# Mutations in a minibinder against ribosomal RNA large subunit methyltransferase H

The starting design is a 93-residue minibinder that lays its first two helices against ribosomal RNA large subunit methyltransferase H from Flexistipes.

Target sequence: MKIRVILVSKFRDKSYENIVNEYIKRISGFGEAELIELPDSKIGSLDNDGTMSERGVEKILKQTENHYLISLDLTGKHFSSENFASWFKERVELHRKLAFLIGPSGGLSKSLTEKSNELISLSKLTFAHKIAAVVLFEQIYRAICINTNHPYHK

Starting binder: GKEITEADKDKILDMFGEMMKLMHQSDGGADVETFDAVLEFFAQLFKAPTKEEMAKVVEEFKANHLGKILEESPASAEEIEAIFERLEALANS

Predicted starting complex, target first:
Amino acid sequence: MKIRVILVSKFRDKSYENIVNEYIKRISGFGEAELIELPDSKIGSLDNDGTMSERGVEKILKQTENHYLISLDLTGKHFSSENFASWFKERVELHRKLAFLIGPSGGLSKSLTEKSNELISLSKLTFAHKIAAVVLFEQIYRAICINTNHPYHK
Amino acid sequence: GKEITEADKDKILDMFGEMMKLMHQSDGGADVETFDAVLEFFAQLFKAPTKEEMAKVVEEFKANHLGKILEESPASAEEIEAIFERLEALANS
């Protein structure tokens, strides 16, 4: 399996980088995982309503090529840890390459939500995108542990 | 020793996973501010160069944040306290 997490942000937050890197190391025993940070300066200007421009959408979609695209959105499907593990296992078995998209604070454009294969939600709470990245990597590792009976999940 | 080992980091990450599970299972009991404080705390633990620095990070977080966390998650309070006891034991090992 190959997992790509795409994070649209202006700056990499060093305080959370250490946690994400520890999970990437643990996931490397089962497959590949990576964090791709796309700062707003590389995506171009946001529209007046704070959503991604069409040029920004194209740059993001280029990073999703040959991947099953899962975008984080508050309207997306909610999961328990056990249901997320079952869902994750099925998608990895079917597609092998998954891309998870965490958009900017202004939200995902309609173009991105429509081009996404699925929308999911990590919580009813609106997380800052850097918190969402940590939570997502933790949930992916927990799903792998559930699916392999690793003691991390209790 | 005085240094934080890779084995110590593995234990810290396991305890982070336990904490995340307890906060998630409390189903919105913890707000975004609490999630951010917990993430920052564990990020500081991973940066600590020594057991002594780890102990300082743990002590400071308990003083500033643990009371609020326990109030927000009363059903998980005993389990959360146990995590902090294990972090202290690791810092003193």
């Amino acid at each position: 399996m190959k997992i790509r997490v795409i994070l649209v942000s202006k700056f990499r937050d060093k305080s959370y980088e250490n946690i994400v890197n520890e999970y990437i190391k643990r996931i490397s025993g089962f497959g590949e995982a990576e964090l791709i940070e796309l700062p707003d300066s590389k995506i171009g200007s946001l529209d007046n309503d704070g959503t991604m421009s069409e040029r920004g959408v194209e740059k993001i979609l280029k990073q999703t090529e040959n991947h099953y695209l899962i975008s984080l959105d508050l309207t997306g499907k909610h999961f328990s840890s056990e249901n997320f593990a079952s869902w994750f296992k099925e998608r990895v078995e079917l597609h092998r390459k998954l891309a998870f998209l965490i958009g900017p604070s202004g939200g995902l454009s309609k173009s991105l939500t429509e081009k996404s294969n699925e929308l999911i939600s990590l919580s009813k709470l609106t997380f800052a995108h850097k918190i969402a990245a940590v939570v997502l990597f933790e949930q992916i590792y927990r799903a792998i542990c559930i699916n392999t009976n690793h003691p991390y999940h209790k | 020793g005085k240094e934080i080992t890779e084995a110590d980091k593995d234990k810290i990450l396991d305890m982070f996973g336990e904490m995340m599970k307890l906060m998630h299972q409390s189903d919105g009991g913890a707000d975004v501010e609490t999630f951010d404080a917990v993430l920052e705390f564990f990020a500081q633990l991973f940066k600590a160069p020594t057991k002594e620095e780890m102990a300082k990070v743990v002590e400071e977080f308990k003083a500033n944040h643990l009371g609020k966390i326990l109030e927000e998650s009363p059903a998980s309070a005993e389990e959360i306290e146990a995590i902090f006891e294990r972090l202290e034991a690791l810092a003193n090992s």

On binder helix 1, L13 and F16 pack around target Y23, while E6 pairs with target K25, and D10 and D14 with target R26. On helix 2, F35, L39 and F46 cover a nonpolar stretch comprising target F127, I131, V134 and I19.

All structures and outcomes are computed, not measured, with each effect drawn from comparing modelled interfaces. Every mutation is in the binder, and each variant is compared with the parent sequence, the best design up to that point.

## A30K + D36E

Model output for A30K + D36E indicates improved binding, and both mutations are carried forward. The longer E36 still packs on target I131 but loses the hydrogen bond to target Y16. K30, in a loop, only grazes the target, as alanine did. Binder F35 gains contact with target V135, but the contacts offer no clear explanation.

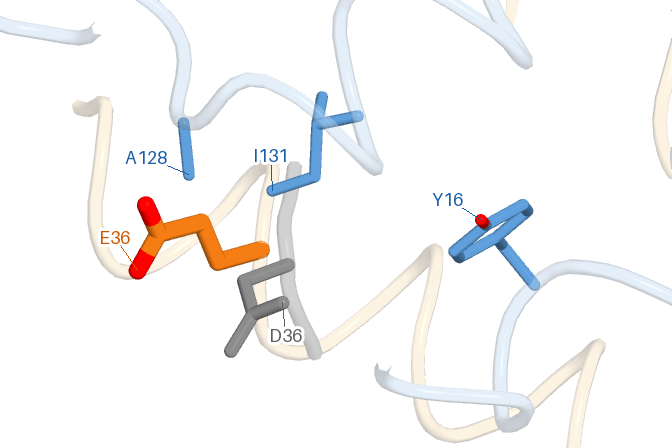
D36E beside target Y16, A128 and I131, with the old side chain gray, the new one orange and target residues blue. The close-ups each come from a single predicted structure, whose polar contacts are dashed; the text follows the consensus of the predictions, so the two can differ.

## E6G + K9R + D27Y + L39I

Predicted binding by this variant trails far behind that of the parent sequence, and no reliable pose emerges. Glycine removes the side chain that paired with target K25 and may loosen helix 1, but the four mutations cannot be separated.

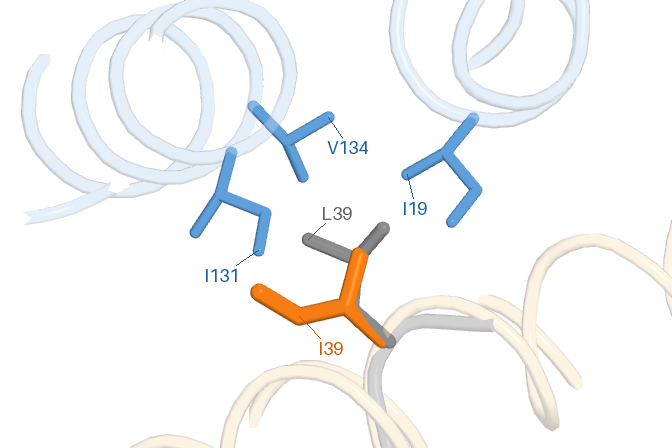
L39I near target I19, I131 and V134, with the variant laid onto the earlier pose.

## D14V + K21L + F46M + H65F

The computed binding verdict is much worse. V14 trades a salt bridge with target R26 for packing on target Y152, and L21 loses a hydrogen bond to the target H153 backbone. M46 retains target E22 but releases N18 and I19, while F65 lies off the interface. The polar and packing losses probably add up.

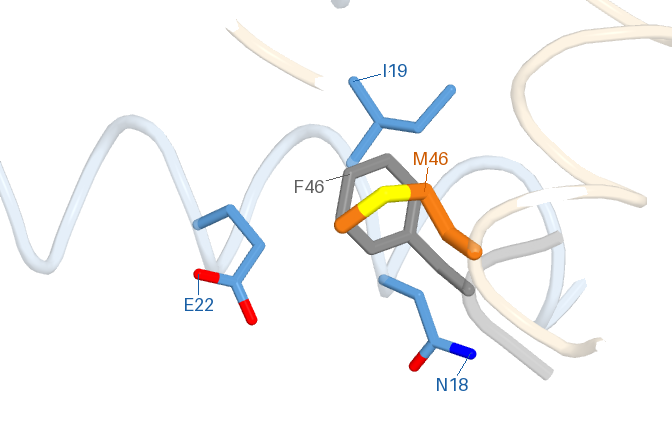
F46M beside target N18, I19 and E22.

## K21S + L70M

The model reports unaltered binding for K21S + L70M, so the parent sequence stands. Serine gives up the hydrogen bond to target H153, suggesting that this bond is dispensable. Position 70, on helix 3, stays clear of the target.

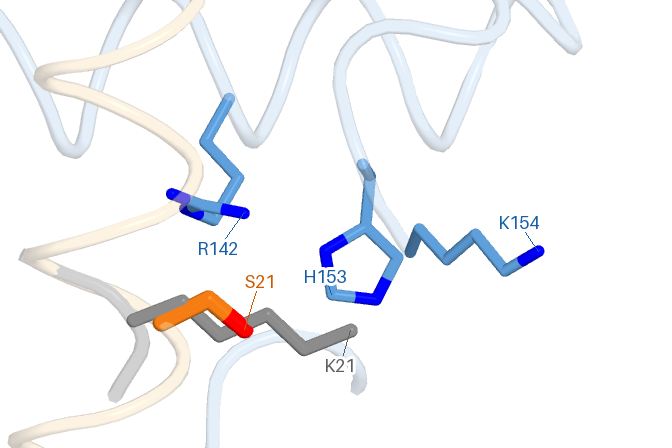
K21S near target R142, H153 and K154.

## L13I + D31L + A43R + K47P

Binding by this variant is expected to fall far short of the parent's. I13 keeps leucine's partners, and L31 makes no lasting contact. The bulky R43 reaches target S15 and Y16, while proline at 47 may distort helix 2. Binder F16, L39 and F46 each lose a packing partner, consistent with a poorer fit.

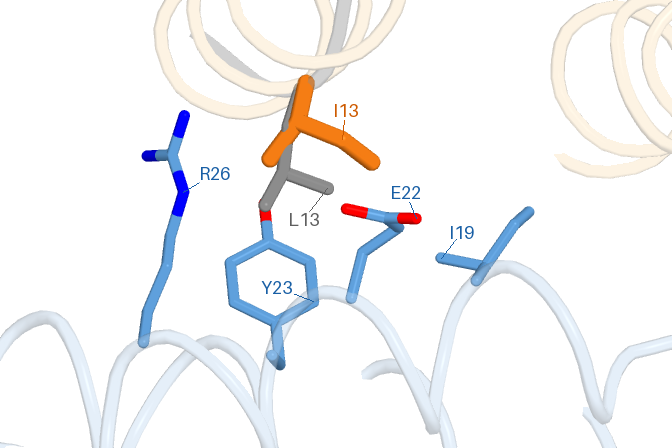
L13I against target I19, E22, Y23 and R26.

## F35Q + L39I + F46L

The predicted binding verdict is improved, and all three mutations enter the parent sequence. I39 adds target Y16 to its contacts with I131 and V134. Q35 retains only target F127, and L46 only target I19. Binder E36 gains a hydrogen bond to the target A128 backbone. Replacing two aromatic rings may let helix 2 settle better, and L39I, which appeared earlier in a variant with no reliable pose, is evidently tolerated here.

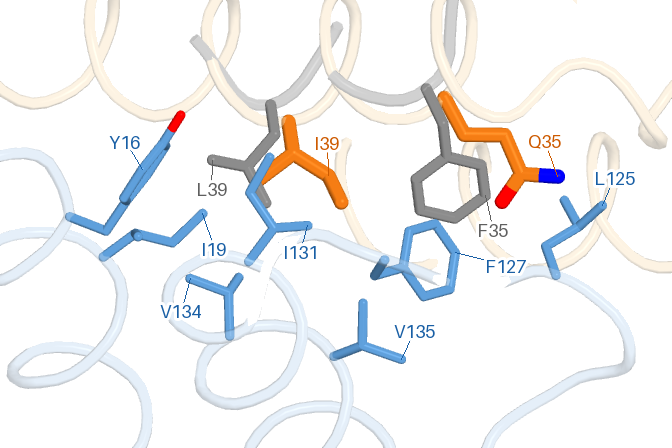
L39I and F35Q among target Y16, I19, L125, F127, I131, V134 and V135.

## L13R + I39R + E40K + K47L

Model output shows severely impaired binding, with the binder in a different pose. R13 and K40 now pair with target E93 and E90, R39 lies on target L94, and L47 packs on target K89 and E93. Arginines at two nonpolar packing positions probably make the original site unfavorable.

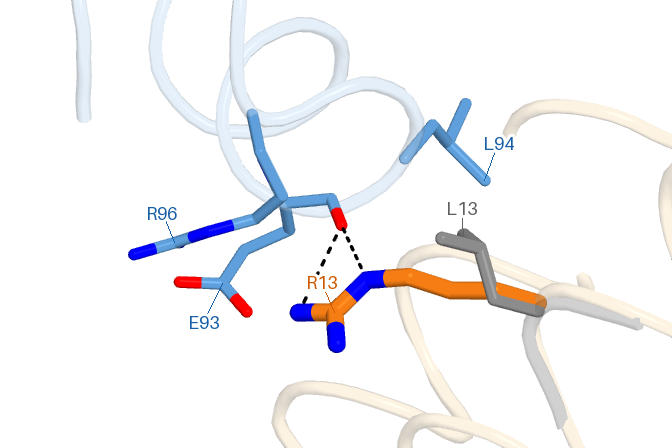
L13R near target E93, L94 and R96, with the old binder laid onto the new pose.

## D14Y + K21R + H24A + E40I

Modelled binding by this variant surpasses that of the parent sequence, and all four mutations are kept. Y14 abandons the salt bridge with target R26 to pack on target R142, Y152 and H153, groups well suited to an aromatic ring. The pose shifts: A24 meets target F127, and binder E6 and K9 gain salt bridges with target R26 and E22. R21 and I40 lose their predecessors' hydrogen bonds. The ring is a plausible contributor, though it is not tested alone.

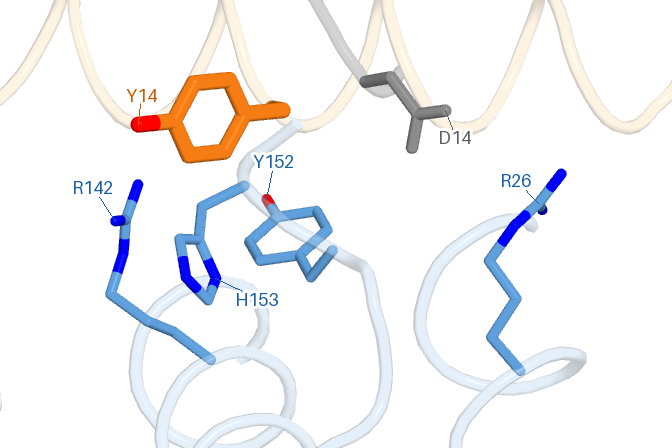
D14Y among target R26, R142, Y152 and H153.

## D10E + L13G

The computed verdict on binding is sharply worse. G13 keeps the backbone hydrogen bonds but cannot replace leucine's packing on target E22, Y23 and R26. E10 leaves target R26 to hydrogen-bond with target Y141 and H150. These new bonds apparently do not offset the lost packing and charge pairing.

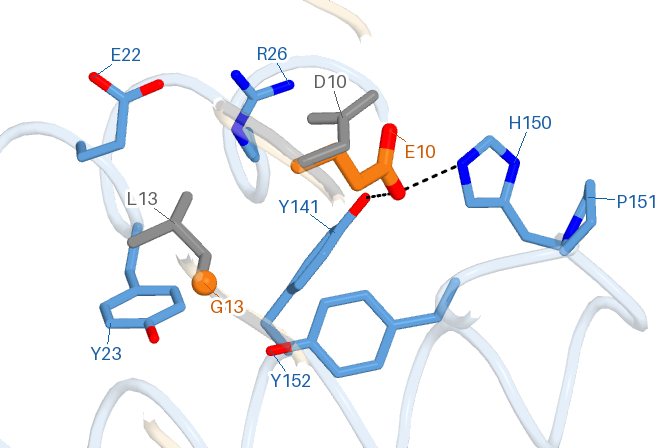
L13G and D10E near target E22, Y23, R26, Y141, H150, P151 and Y152.

## G29P + K30E

The model predicts unaltered binding, and neither mutation is retained. G29 only brushed target L125, and neither new loop residue holds a contact, which may explain why even a charge reversal is tolerated.

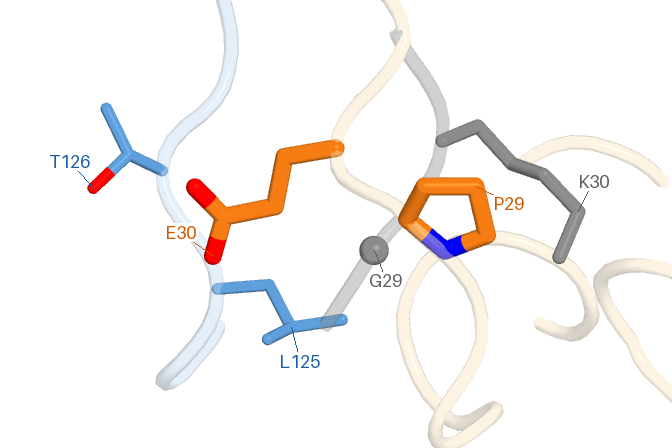
G29P and K30E near target L125 and T126, with the old binder laid onto the new pose.

## G29Y + K47H

Predicted binding resembles that of the parent sequence, which remains in place. Y29 merely skims target L125 and T126 despite its size, and H47 packs on target N18 as lysine did.

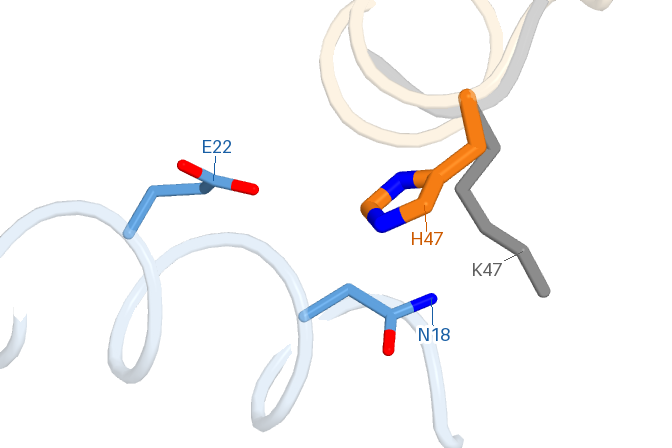
K47H beside target N18 and E22.

## E18R + I40V + A43R

The modelled binding verdict is worse. R18 forfeits the salt bridge with target R142, as expected of a charge reversal. R43 moves to target N18, leaving the S15 and I19 surface that alanine covered. V40 loses only marginal contacts, so the two arginines are the likelier causes.

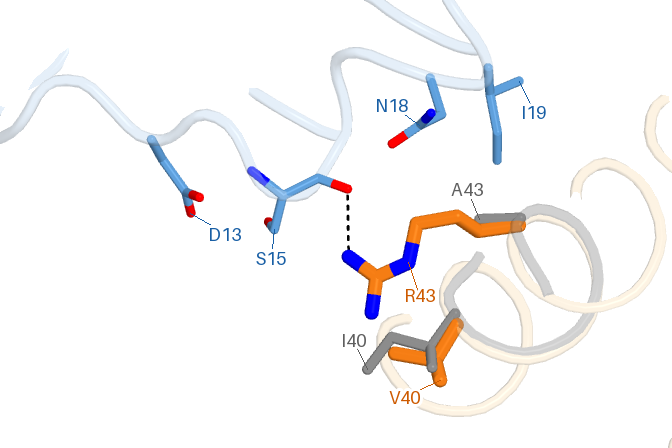
A43R and I40V near target D13, S15, N18 and I19.

## E6R + A24Y + E36A + I39V

Model output points to greatly impaired binding. R6 replaces salt bridges to target K25 and R26 with a like charge beside R26. A36 cannot hydrogen-bond to target Y16, and the shorter V39 loses target S15 and I19. Y24 adds packing on target L125, seemingly too little to compensate.

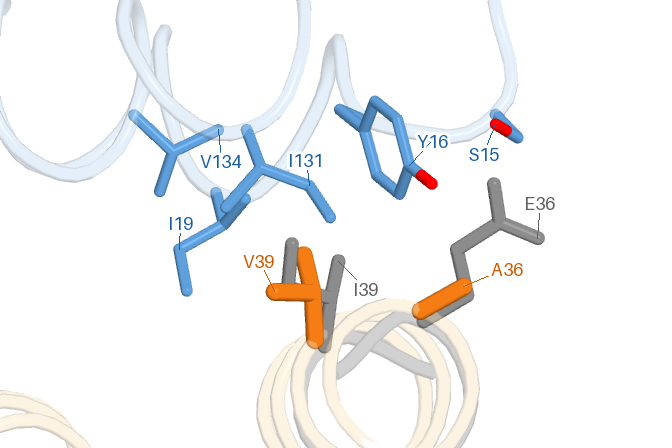
I39V and E36A near target S15, Y16, I19, I131 and V134.

## G17K + A24T + R86L

Computed binding trails that of the parent sequence. K17 reaches target E138, Y152 and H153, but binder L13 loses its backbone hydrogen bonds and its packing on target E22. T24 no longer touches target F127, and L86 is off the interface. A long side chain at 17 may push helix 1 out of position.

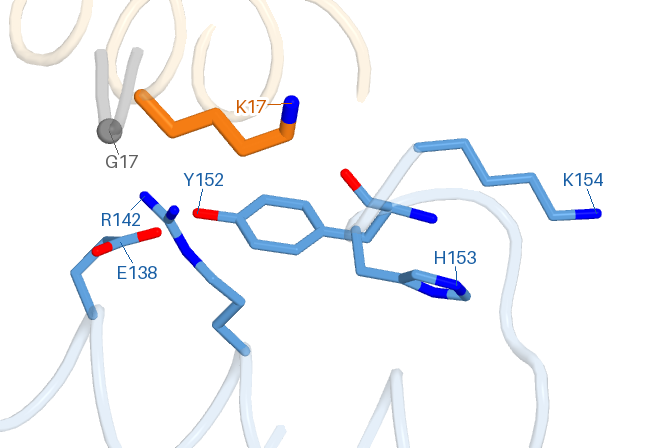
G17K among target E138, R142, Y152, H153 and K154.

## I39E + L46F + K47R

The predicted binding verdict is far worse, with no dependable pose. Glutamate puts a charge where isoleucine packed on target Y16, I19 and I131, probably a costly burial. F46 restores a residue compatible with earlier poses, and position 47 lies at the edge, so both are less suspect.

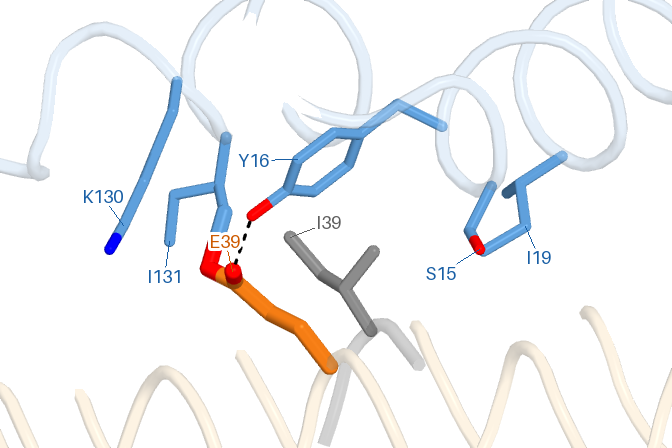
I39E near target S15, Y16, I19, K130 and I131.

## F16G + A43S + K47R

The model indicates impaired binding. Glycine removes the ring that packed on target I19, Y23 and V134, the most plausible cause. S43 keeps alanine's contacts and adds a hydrogen bond to target N18, on which R47 still packs.

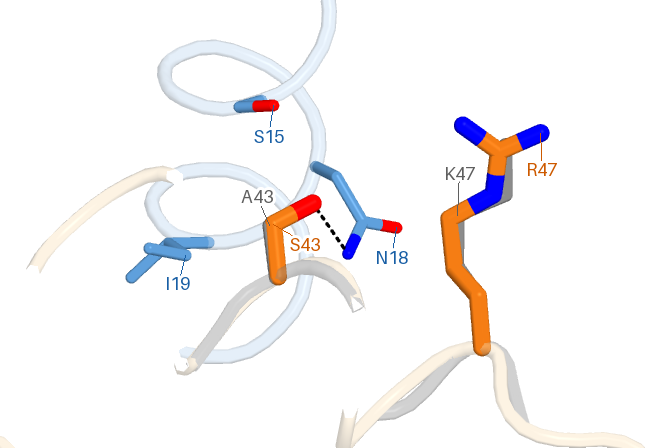
A43S and K47R beside target S15, N18 and I19.

## Y14F + E36D + I40E + A43V

Expected binding falls below that of the parent sequence. F14 preserves the ring's contacts, and D36 still hydrogen-bonds to target Y16. E40 bonds to target S15 but sits near the like-charged target D13, while V43 and binder I39 both lose target I19. Repulsion and poorer helix 2 packing may share the blame.

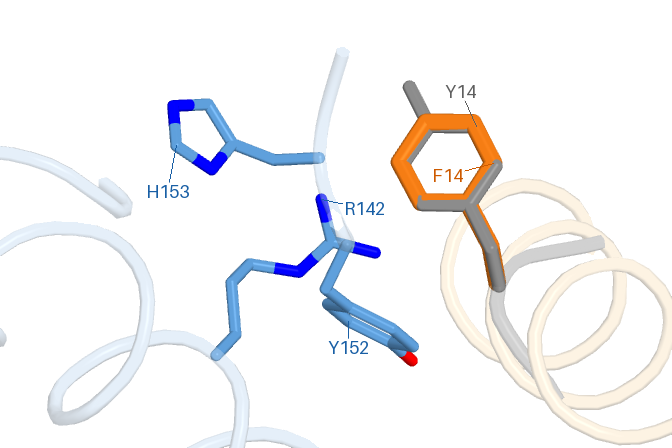
Y14F against target R142, Y152 and H153.

## A43N + K47H

The computed binding verdict is worse. Both residues keep their partners, yet binder F16 loses target I19, Q35 loses target F127, and E36 loses its bond to target Y16. Since K47H was tolerated alongside G29Y, the larger, polar N43 is the likelier source of the disturbance.

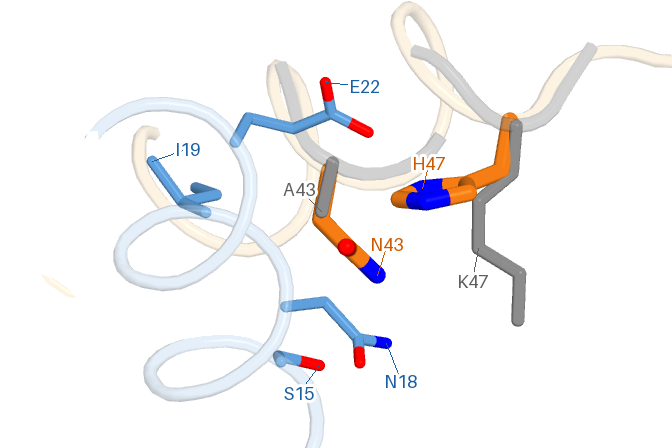
A43N and K47H near target S15, N18, I19 and E22.

## The best design and what the target favors

The best design carries D14Y + K21R + H24A + A30K + F35Q + D36E + L39I + E40I + F46L. It has a confidently modelled interface and is predicted to bind far better than the starting design.

Final binder: GKEITEADKDKILYMFGEMMRLMAQSDGGKDVETQEAVIIFFAQLLKAPTKEEMAKVVEEFKANHLGKILEESPASAEEIEAIFERLEALANS

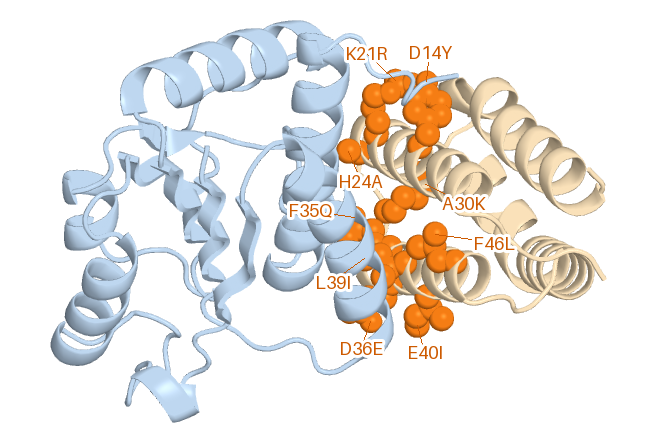
The final complex, with the target pale blue, the binder pale orange and side chains that differ from the start as orange spheres.

Because mutations came in groups, individual preferences are inferences. The predictions favor a nonpolar core: binder L13 on target Y23 and its neighbors, F16 on target I19, Y23 and V134, I39 on target Y16, I19 and I131, and L46 on target I19. An aromatic ring at binder position 14 suits target R142, Y152 and H153. Small residues are favored at 17, 24 and especially 43, where every variant replacing alanine is predicted to bind less well.

Around this core, the predictions favor complementary polar groups: acids at binder 6 and 10 for target K25 and R26, an acid at 18 for target R142, lysine at 9 for target E22, and a hydrogen-bond acceptor at 36 for target Y16. Binder positions 21, 29, 30 and 47 allow some latitude. The predictions disfavor charges at 13 or 39, glycine at 13 or 16, proline in helix 2, and arginine facing the target's own arginines.